The target is a response regulator from Arcobacteraceae, possibly just one domain of the protein. The site is an exposed strand flanked by two helices, with hydrophobic side chains in the middle and charges around the rim.

Target sequence: MYENLKNINILYVEDDEFIREQTATLLSVVFNKIHTAIDGQDGINKFNALNDEIHVVVTDINMPKISGIDMSKNIKSNVERDIPIIAISAYSQEDHILEDIADLFTFYLRKPTQIKDLIKSIGDAFELTR

The binder is a nanobody (VHH), starting from: QVQLQESGGGLVQAGGSLRLSCAASGITLSSTYSAWYRQTPGKQRERIAIIKRSGTTYYVDSVKGRFTISRDDAKNTMYLQMNSLIPEDTAVYYCNLIEITPNRISNFWGRGTQVTVSS

Here is the predicted structure of the unmutated complex.
């Protein structure tokens, strides 16, 4: 467990209200600030408003309207700093993942994801970009 | 901690050859999907060659027949042999490793090495 986890601010993007609230509550026990977004457009808007405050983005991939992939492309195109993005998805086909993860995502987590694995991945992602 | 170090870039005349290396530590290459990317200023990174864990390789059309990706598992090093270079091959070349475990897929990048092909 990294001793600096309490310094990490997260943008967590999830369209299911119950999952979003429960996961954010659990993350808030470990990390500093947990900003939530209800879809890809909300994620873009909140990232743009908070920019330098956000250290790690966590997003579900399969969301209505704007996918986590499209959101992540937008976020990365609008900043010059290295922003780590963690994707969460039900799919894990290797060739598809290679095409999607290489430009956008630091880590790709398969559903169902245990909270301990998400916490570790957020910490690891922060360390890789420091 | 995973570290990737590219080497072998530089300036070369058109028609020449270069061999890029990507030495990995903290990760076993034979357990990864490995790729070379390149990027010119103002453009997105382009994946140009892949070597899968099985050893199967894939190339984009612009380098097929001229570039060869390979892996030396004993040295934990990936290579890109680049032959018949043309000025359009001028770019920063990056190694990319994707580690697949039951819990997580992890994406690692090198810092890049410049290749410049003069006419």
């Amino acid at each position: 467990m990294y001793e600096n986890l309490k310094n990490i601010n997260i943008l967590y993007v999830e369209d299911d209200e119950f999952i979003r609230e429960q996961t954010a509550t659990l993350l808030s026990v470990v990390f500093n600030k947990i900003h939530t977004a209800i879809d890809g457009q909300d994620g873009i808007n909140k990232f743009n408003a908070l920019n330098d405050e956000i250290h790690v983005v966590v997003t579900d991939i399969n969301m209505p309207k704007i996918s986590g992939i499209d959101m992540s492309k937008n976020i990365k195109s609008n900043v010059e700093r290295d922003i780590p993005i963690i994707a969460i998805s039900a799919y894990s086909q290797e060739d598809h993942i290679l095409e999607d993860i290489a430009d956008l995502f630091t880590f790709y987590l398969r559903k169902p994801t245990q909270i301990k694995d998400l916490i570790k991945s957020i910490g690891d992602a922060f360390e890789l970009t420091r | 901690q995973v570290q990737l170090q590219e080497s072998g870039g530089g300036l070369v005349q058109a028609g020449g050859s270069l061999r890029l290396s990507c030495a990995a530590s903290g990760i076993t290459l034979s357990s990864t999907y490995s790729a070379w990317y390149r990027q010119t200023p103002g453009k997105q990174r382009e994946r140009i060659a892949i070597i899968k864990r099985s050893g199967t390789t894939y190339y984009v059309d612009s380098v097929k027949g001229r570039f060869t990706i390979s892996r030396d598992d004993a040295k934990n090093t990936m290579y890109l042999q680049m032959n018949s270079l043309i000025p359009e091959d001028t770019a920063v070349y990056y190694c990319n490793l994707i580690e697949i475990t039951p819990n997580r897929i992890s994406n690692f990048w090198g810092r890049g090495t410049q290749v410049t092909v003069s006419s």

All structures here are computed, and every verdict on binding is a prediction from the modelled interface, not a measurement. Numbering is sequential along each chain, with no antibody scheme.

At the start, the binder's CDR3 runs beside the target strand, with Ile105 and Asn107 making backbone hydrogen bonds to it and Arg104 reaching a neighbouring helix. Binder Tyr33, Arg47, Lys52, Ile98 and Trp109 meet the target between Asp95 and Ala102. Each mutant is built on and compared with the best so far, the working design.

The first mutant combines Y33F, S106V and N107D, and predicted affinity decreases sharply. Binder Tyr33 and Ser106 originally rest on target Leu98 and Phe107, while binder Asn107 hydrogen-bonds to the target backbone at Ile101, Ala102 and Phe105. The mutant cannot be placed reliably. Aspartate lacks the amide that donates to backbone carbonyls, a plausible cause, though the edits are not separated.

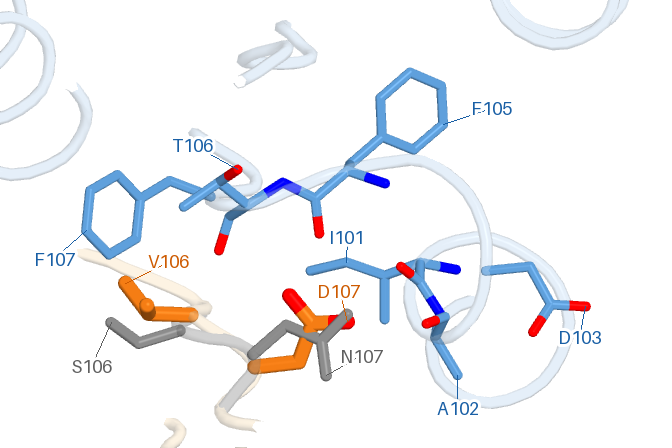
N107D and S106V overlaid on the earlier pose near target Ala102, Phe105 and Phe107, with old side chains gray, new ones orange and target residues blue. The close-ups each come from a single predicted structure, whose polar contacts are dashed; a bond that most other predictions lack is treated as absent in the text.

With Y33W, I105S and S106N, the nanobody is far less likely to bind, by the model. Binder Ile105 normally lies against target Ile101 and Tyr108, a hydrophobic surface that serine would cover poorly. The other edits add bulk, and without a dependable pose any of them could contribute.

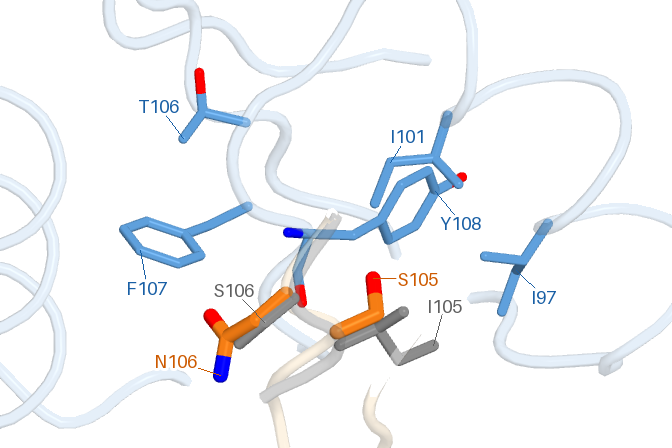
I105S and S106N overlaid on the earlier pose, beside target Ile101, Phe107 and Tyr108.

I105N alone is predicted to diminish binding greatly, and again no convincing complex forms. Asparagine could in principle keep the backbone hydrogen bond to target Tyr108, so the isoleucine side chain itself seems to matter, probably by burying nonpolar surface against target Ile101 and Tyr108.

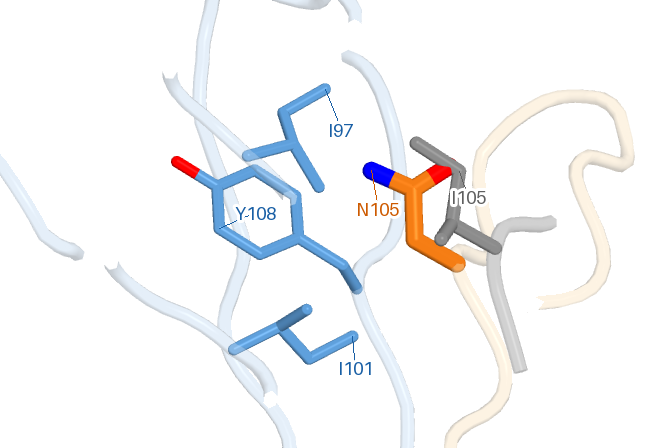
I105N overlaid on the earlier pose, among target Ile97, Ile101 and Tyr108.

Together, R104I, I105T and F108Y are expected to hurt badly. Binder Arg104 ordinarily stretches across target Phe107 and Leu109, hydrogen-bonds to Ser121 and forms a salt bridge with Asp124, whereas binder Phe108 only grazes target Leu128. The mutant's position is unresolved; losing that charged tip while making position 105 more polar may be responsible.

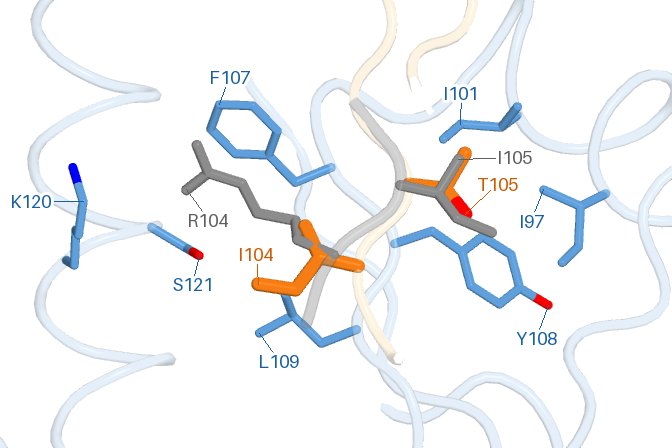
I105T and R104I overlaid on the earlier pose, near target Ile101, Phe107 and Ser121.

S106H by itself makes predicted affinity decrease steeply. The binder's serine sits against target Phe107, between the residues that pair with the target backbone. No trustworthy pose emerges with histidine, and I suspect its ring is too large to let the strands stay close.

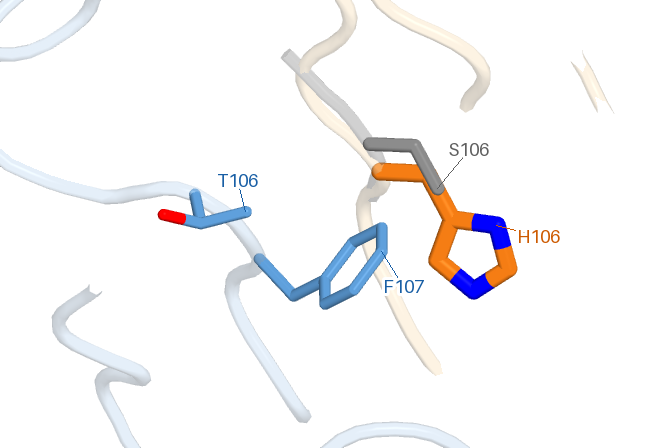
S106H beside target Thr106 and Phe107.

The mutant carrying I98M, R104F and I105W is much less likely to bind, by the model. It replaces side chains that touch target Leu98, Phe107 and Ile101, respectively, and its own placement is uncertain. Hydrophobic bulk apparently cannot substitute for the original shapes and polar bonds.

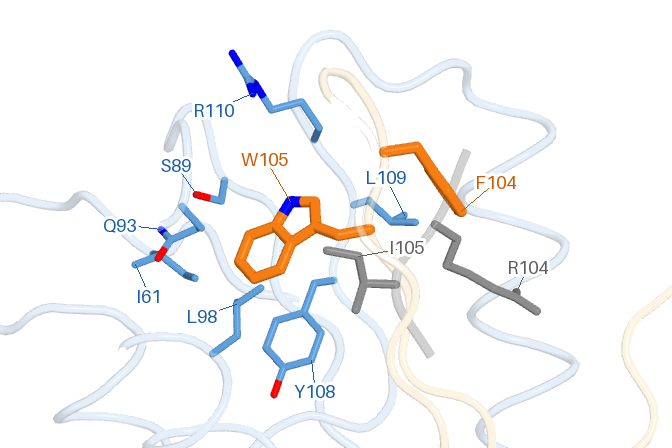
I105W and R104F with target Leu98, Tyr108, Leu109 and Arg110.

I100D is predicted to boost binding. The binder's isoleucine only brushes target Glu94, but aspartate forms a salt bridge with target Arg110, which now also contacts binder Ile105. An underused CDR3 position thus gains a charged partner, which probably secures this end of the loop. This becomes the working design.

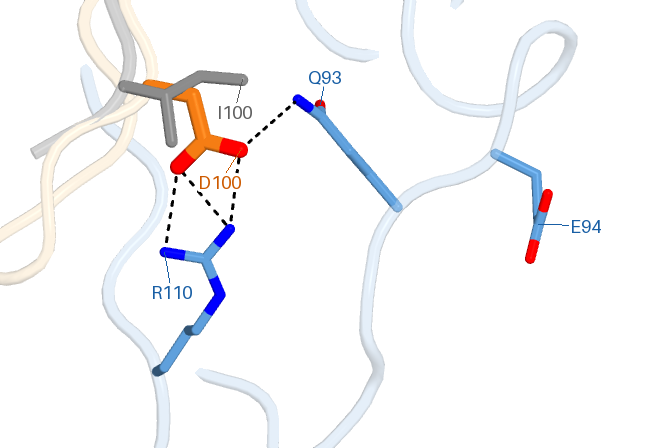
I100D near target Gln93, Glu94 and Arg110.

Combining K52A, I98K and D100E is expected to hurt considerably. Binder Glu100 keeps the bridge to target Arg110, but Ala52 in CDR2 gives up the one to target Asp95. Binder Lys98 touches target Ile97 and Ala102, where isoleucine covered Leu98, Ile101 and Ala102. Although binder Trp109 gains target Asp103, binder Tyr33 and Ile105 lose their hold on target Leu98 and Ile101, suggesting that the hydrophobic patch is disturbed.

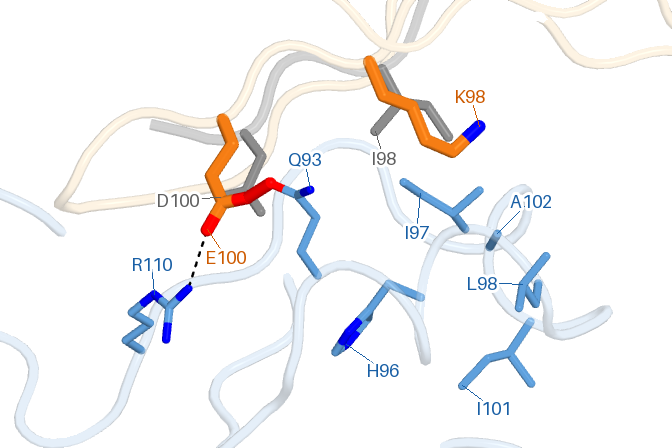
I98K and D100E with target Ile97, Leu98, Ala102 and Arg110.

With L29V, S34A and S106G, predicted affinity increases. Neither CDR1 position contacts the target steadily, before or after. Binder Gly106 only skims target Thr106 and Phe107, while binder Phe108 settles onto target Phe107 and Leu128; binder Arg47 and Ile98 let go of target Glu99 and Ile101. Removing the serine side chain may let the aromatic rings meet, though the CDR1 edits could also contribute. All three are carried forward.

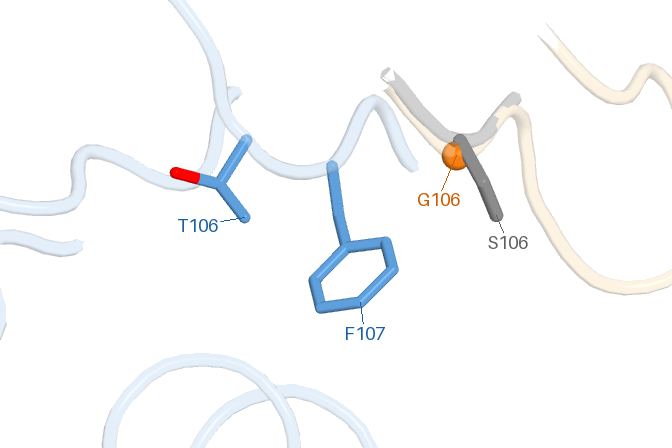
S106G beside target Thr106 and Phe107.

D100Y is predicted to diminish binding. Tyrosine gives up the salt bridge to target Arg110 for glancing contact with Asp95 and Glu99, and binder Ile105 and Ile98 lose target Arg110 and Ala102. The aspartate appears worth keeping despite the like charge of nearby target Glu94.

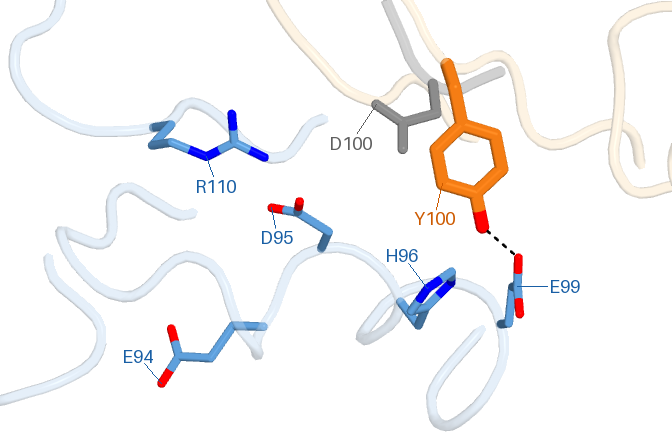
D100Y among target Glu94, Asp95, Glu99 and Arg110.

R104T, G106Y and F108N leave the nanobody far less likely to bind, by the model, and without a credible pose. Threonine cannot reproduce the bridge to target Asp124, tyrosine probably crowds the paired strands, and asparagine removes the ring lying on target Phe107 and Leu128. Any of these might suffice.

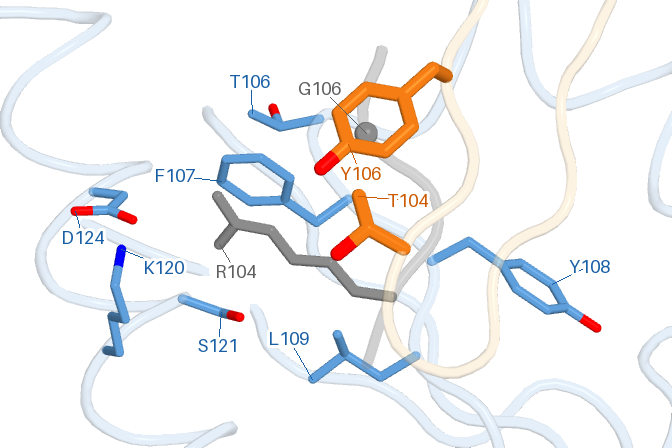
R104T and G106Y with target Phe107, Leu109, Ser121 and Asp124.

Predicted affinity also decreases sharply with Y33E, R104Q and G106S. Binder Glu33 scarcely reaches target Leu98, and of the arginine's partners Gln104 keeps only target Leu109. Binder Ser106 returns to target Phe107. New backbone hydrogen bonds from binder Thr101 and Asn103 to target Arg110 evidently do not compensate.

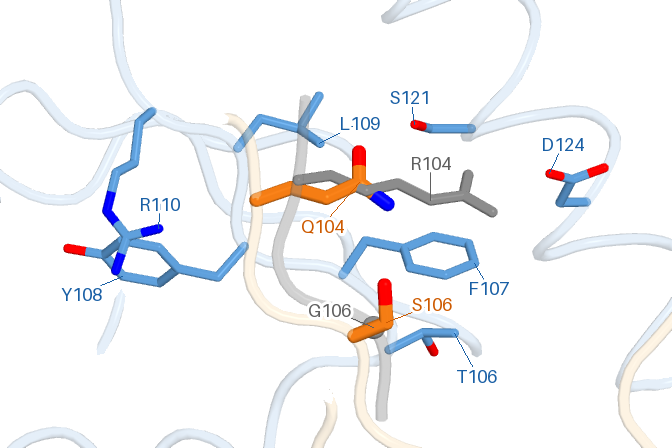
R104Q and G106S with target Phe107, Leu109, Arg110 and Asp124.

On its own, R104I is expected to hurt. Isoleucine still covers target Phe107 and Leu109 and adds Asp117, but loses the bonds to Ser121 and Asp124. Binder Thr101 and Pro102 gain backbone hydrogen bonds to target Arg110, yet the arginine's polar tip seems to be worth more.

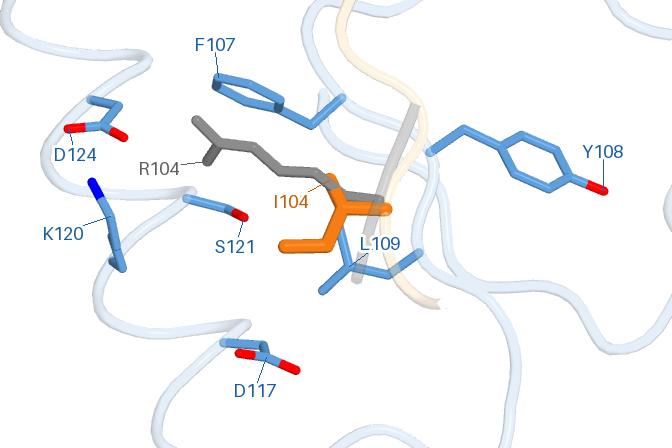
R104I among target Phe107, Leu109, Asp117, Ser121 and Asp124.

Y33P is predicted to diminish binding severely. The binder's contact from position 33 to target Leu98 disappears, as does that between binder Ile98 and target Ala102. Proline also restricts the backbone and removes its amide hydrogen, so local distortion could matter more than the missing ring.

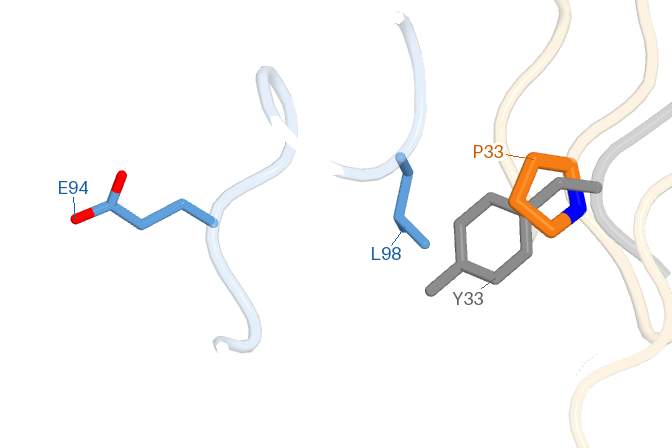
Y33P near target Glu94 and Leu98.

D100G, N103R and I105D bring a large decrease in predicted affinity, with no reliable placement. Binder Asn103 has only marginal contact with target Leu109 and Asp117 to lose. The likelier culprits are removal of the bridge to target Arg110 and a carboxylate facing target Ile101 and Tyr108.

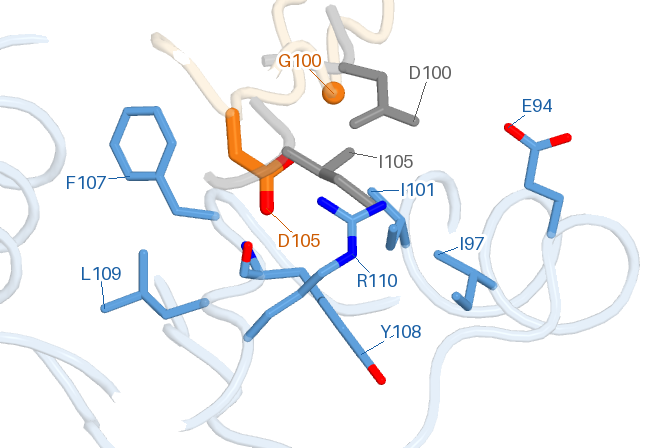
I105D and D100G overlaid on the earlier pose, near target Ile101, Tyr108 and Arg110.

The mutant with Y33N, R53V and N103D is more likely to bind, by the model, and becomes the working design. The contacts do not explain why: binder Asn33 leaves target Leu98, Val53 forfeits a salt bridge to target Glu94, and binder Asp103 sits near the like charge of target Asp117. The binder's Tyr33 is dispensable in this combination, which supports a problem specific to proline.

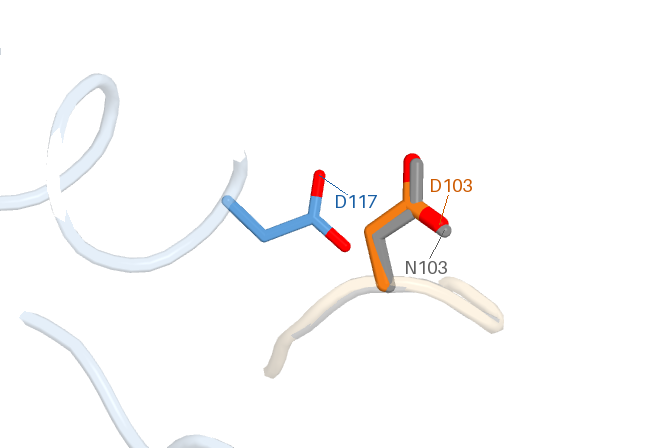
Binder edit N103D beside target Asp117.

This last mutant is the best overall, with a confidently modelled interface and predicted binding far better than at the start. It carries L29V, Y33N, S34A, R53V, I100D, N103D and S106G.

Final sequence: QVQLQESGGGLVQAGGSLRLSCAASGITVSSTNAAWYRQTPGKQRERIAIIKVSGTTYYVDSVKGRFTISRDDAKNTMYLQMNSLIPEDTAVYYCNLIEDTPDRIGNFWGRGTQVTVSS

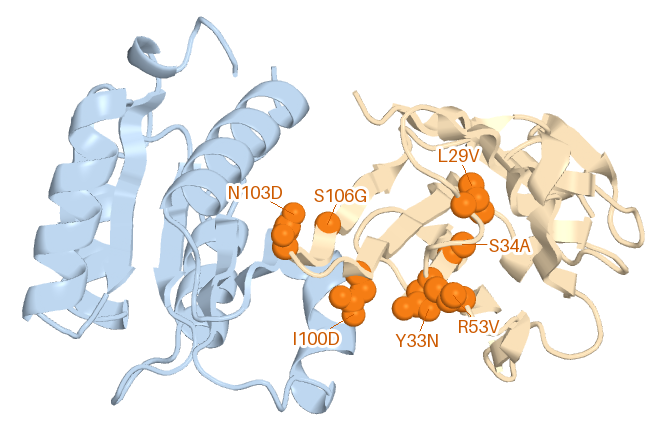
The final complex, with the target pale blue, the binder pale orange and side chains that differ from the start as orange spheres.

The predictions favor a CDR3 paired closely with the target strand. On the binder, that means aspartate at 100 for target Arg110, arginine at 104 to span target Phe107 and Leu109 and reach Ser121 and Asp124, and isoleucine at 105 against target Ile101 and Tyr108. Binder position 106 does best small, with glycine accompanied by Phe108 on target Phe107 and Leu128. Binder Ile98, Asn107 and Trp109 gather around target Ala102 in the best design, though none is tested alone. The changes to avoid are polar residues at binder position 105, bulk at 106, proline at 33, and trading the salt bridges at 100 or 104 for uncharged side chains.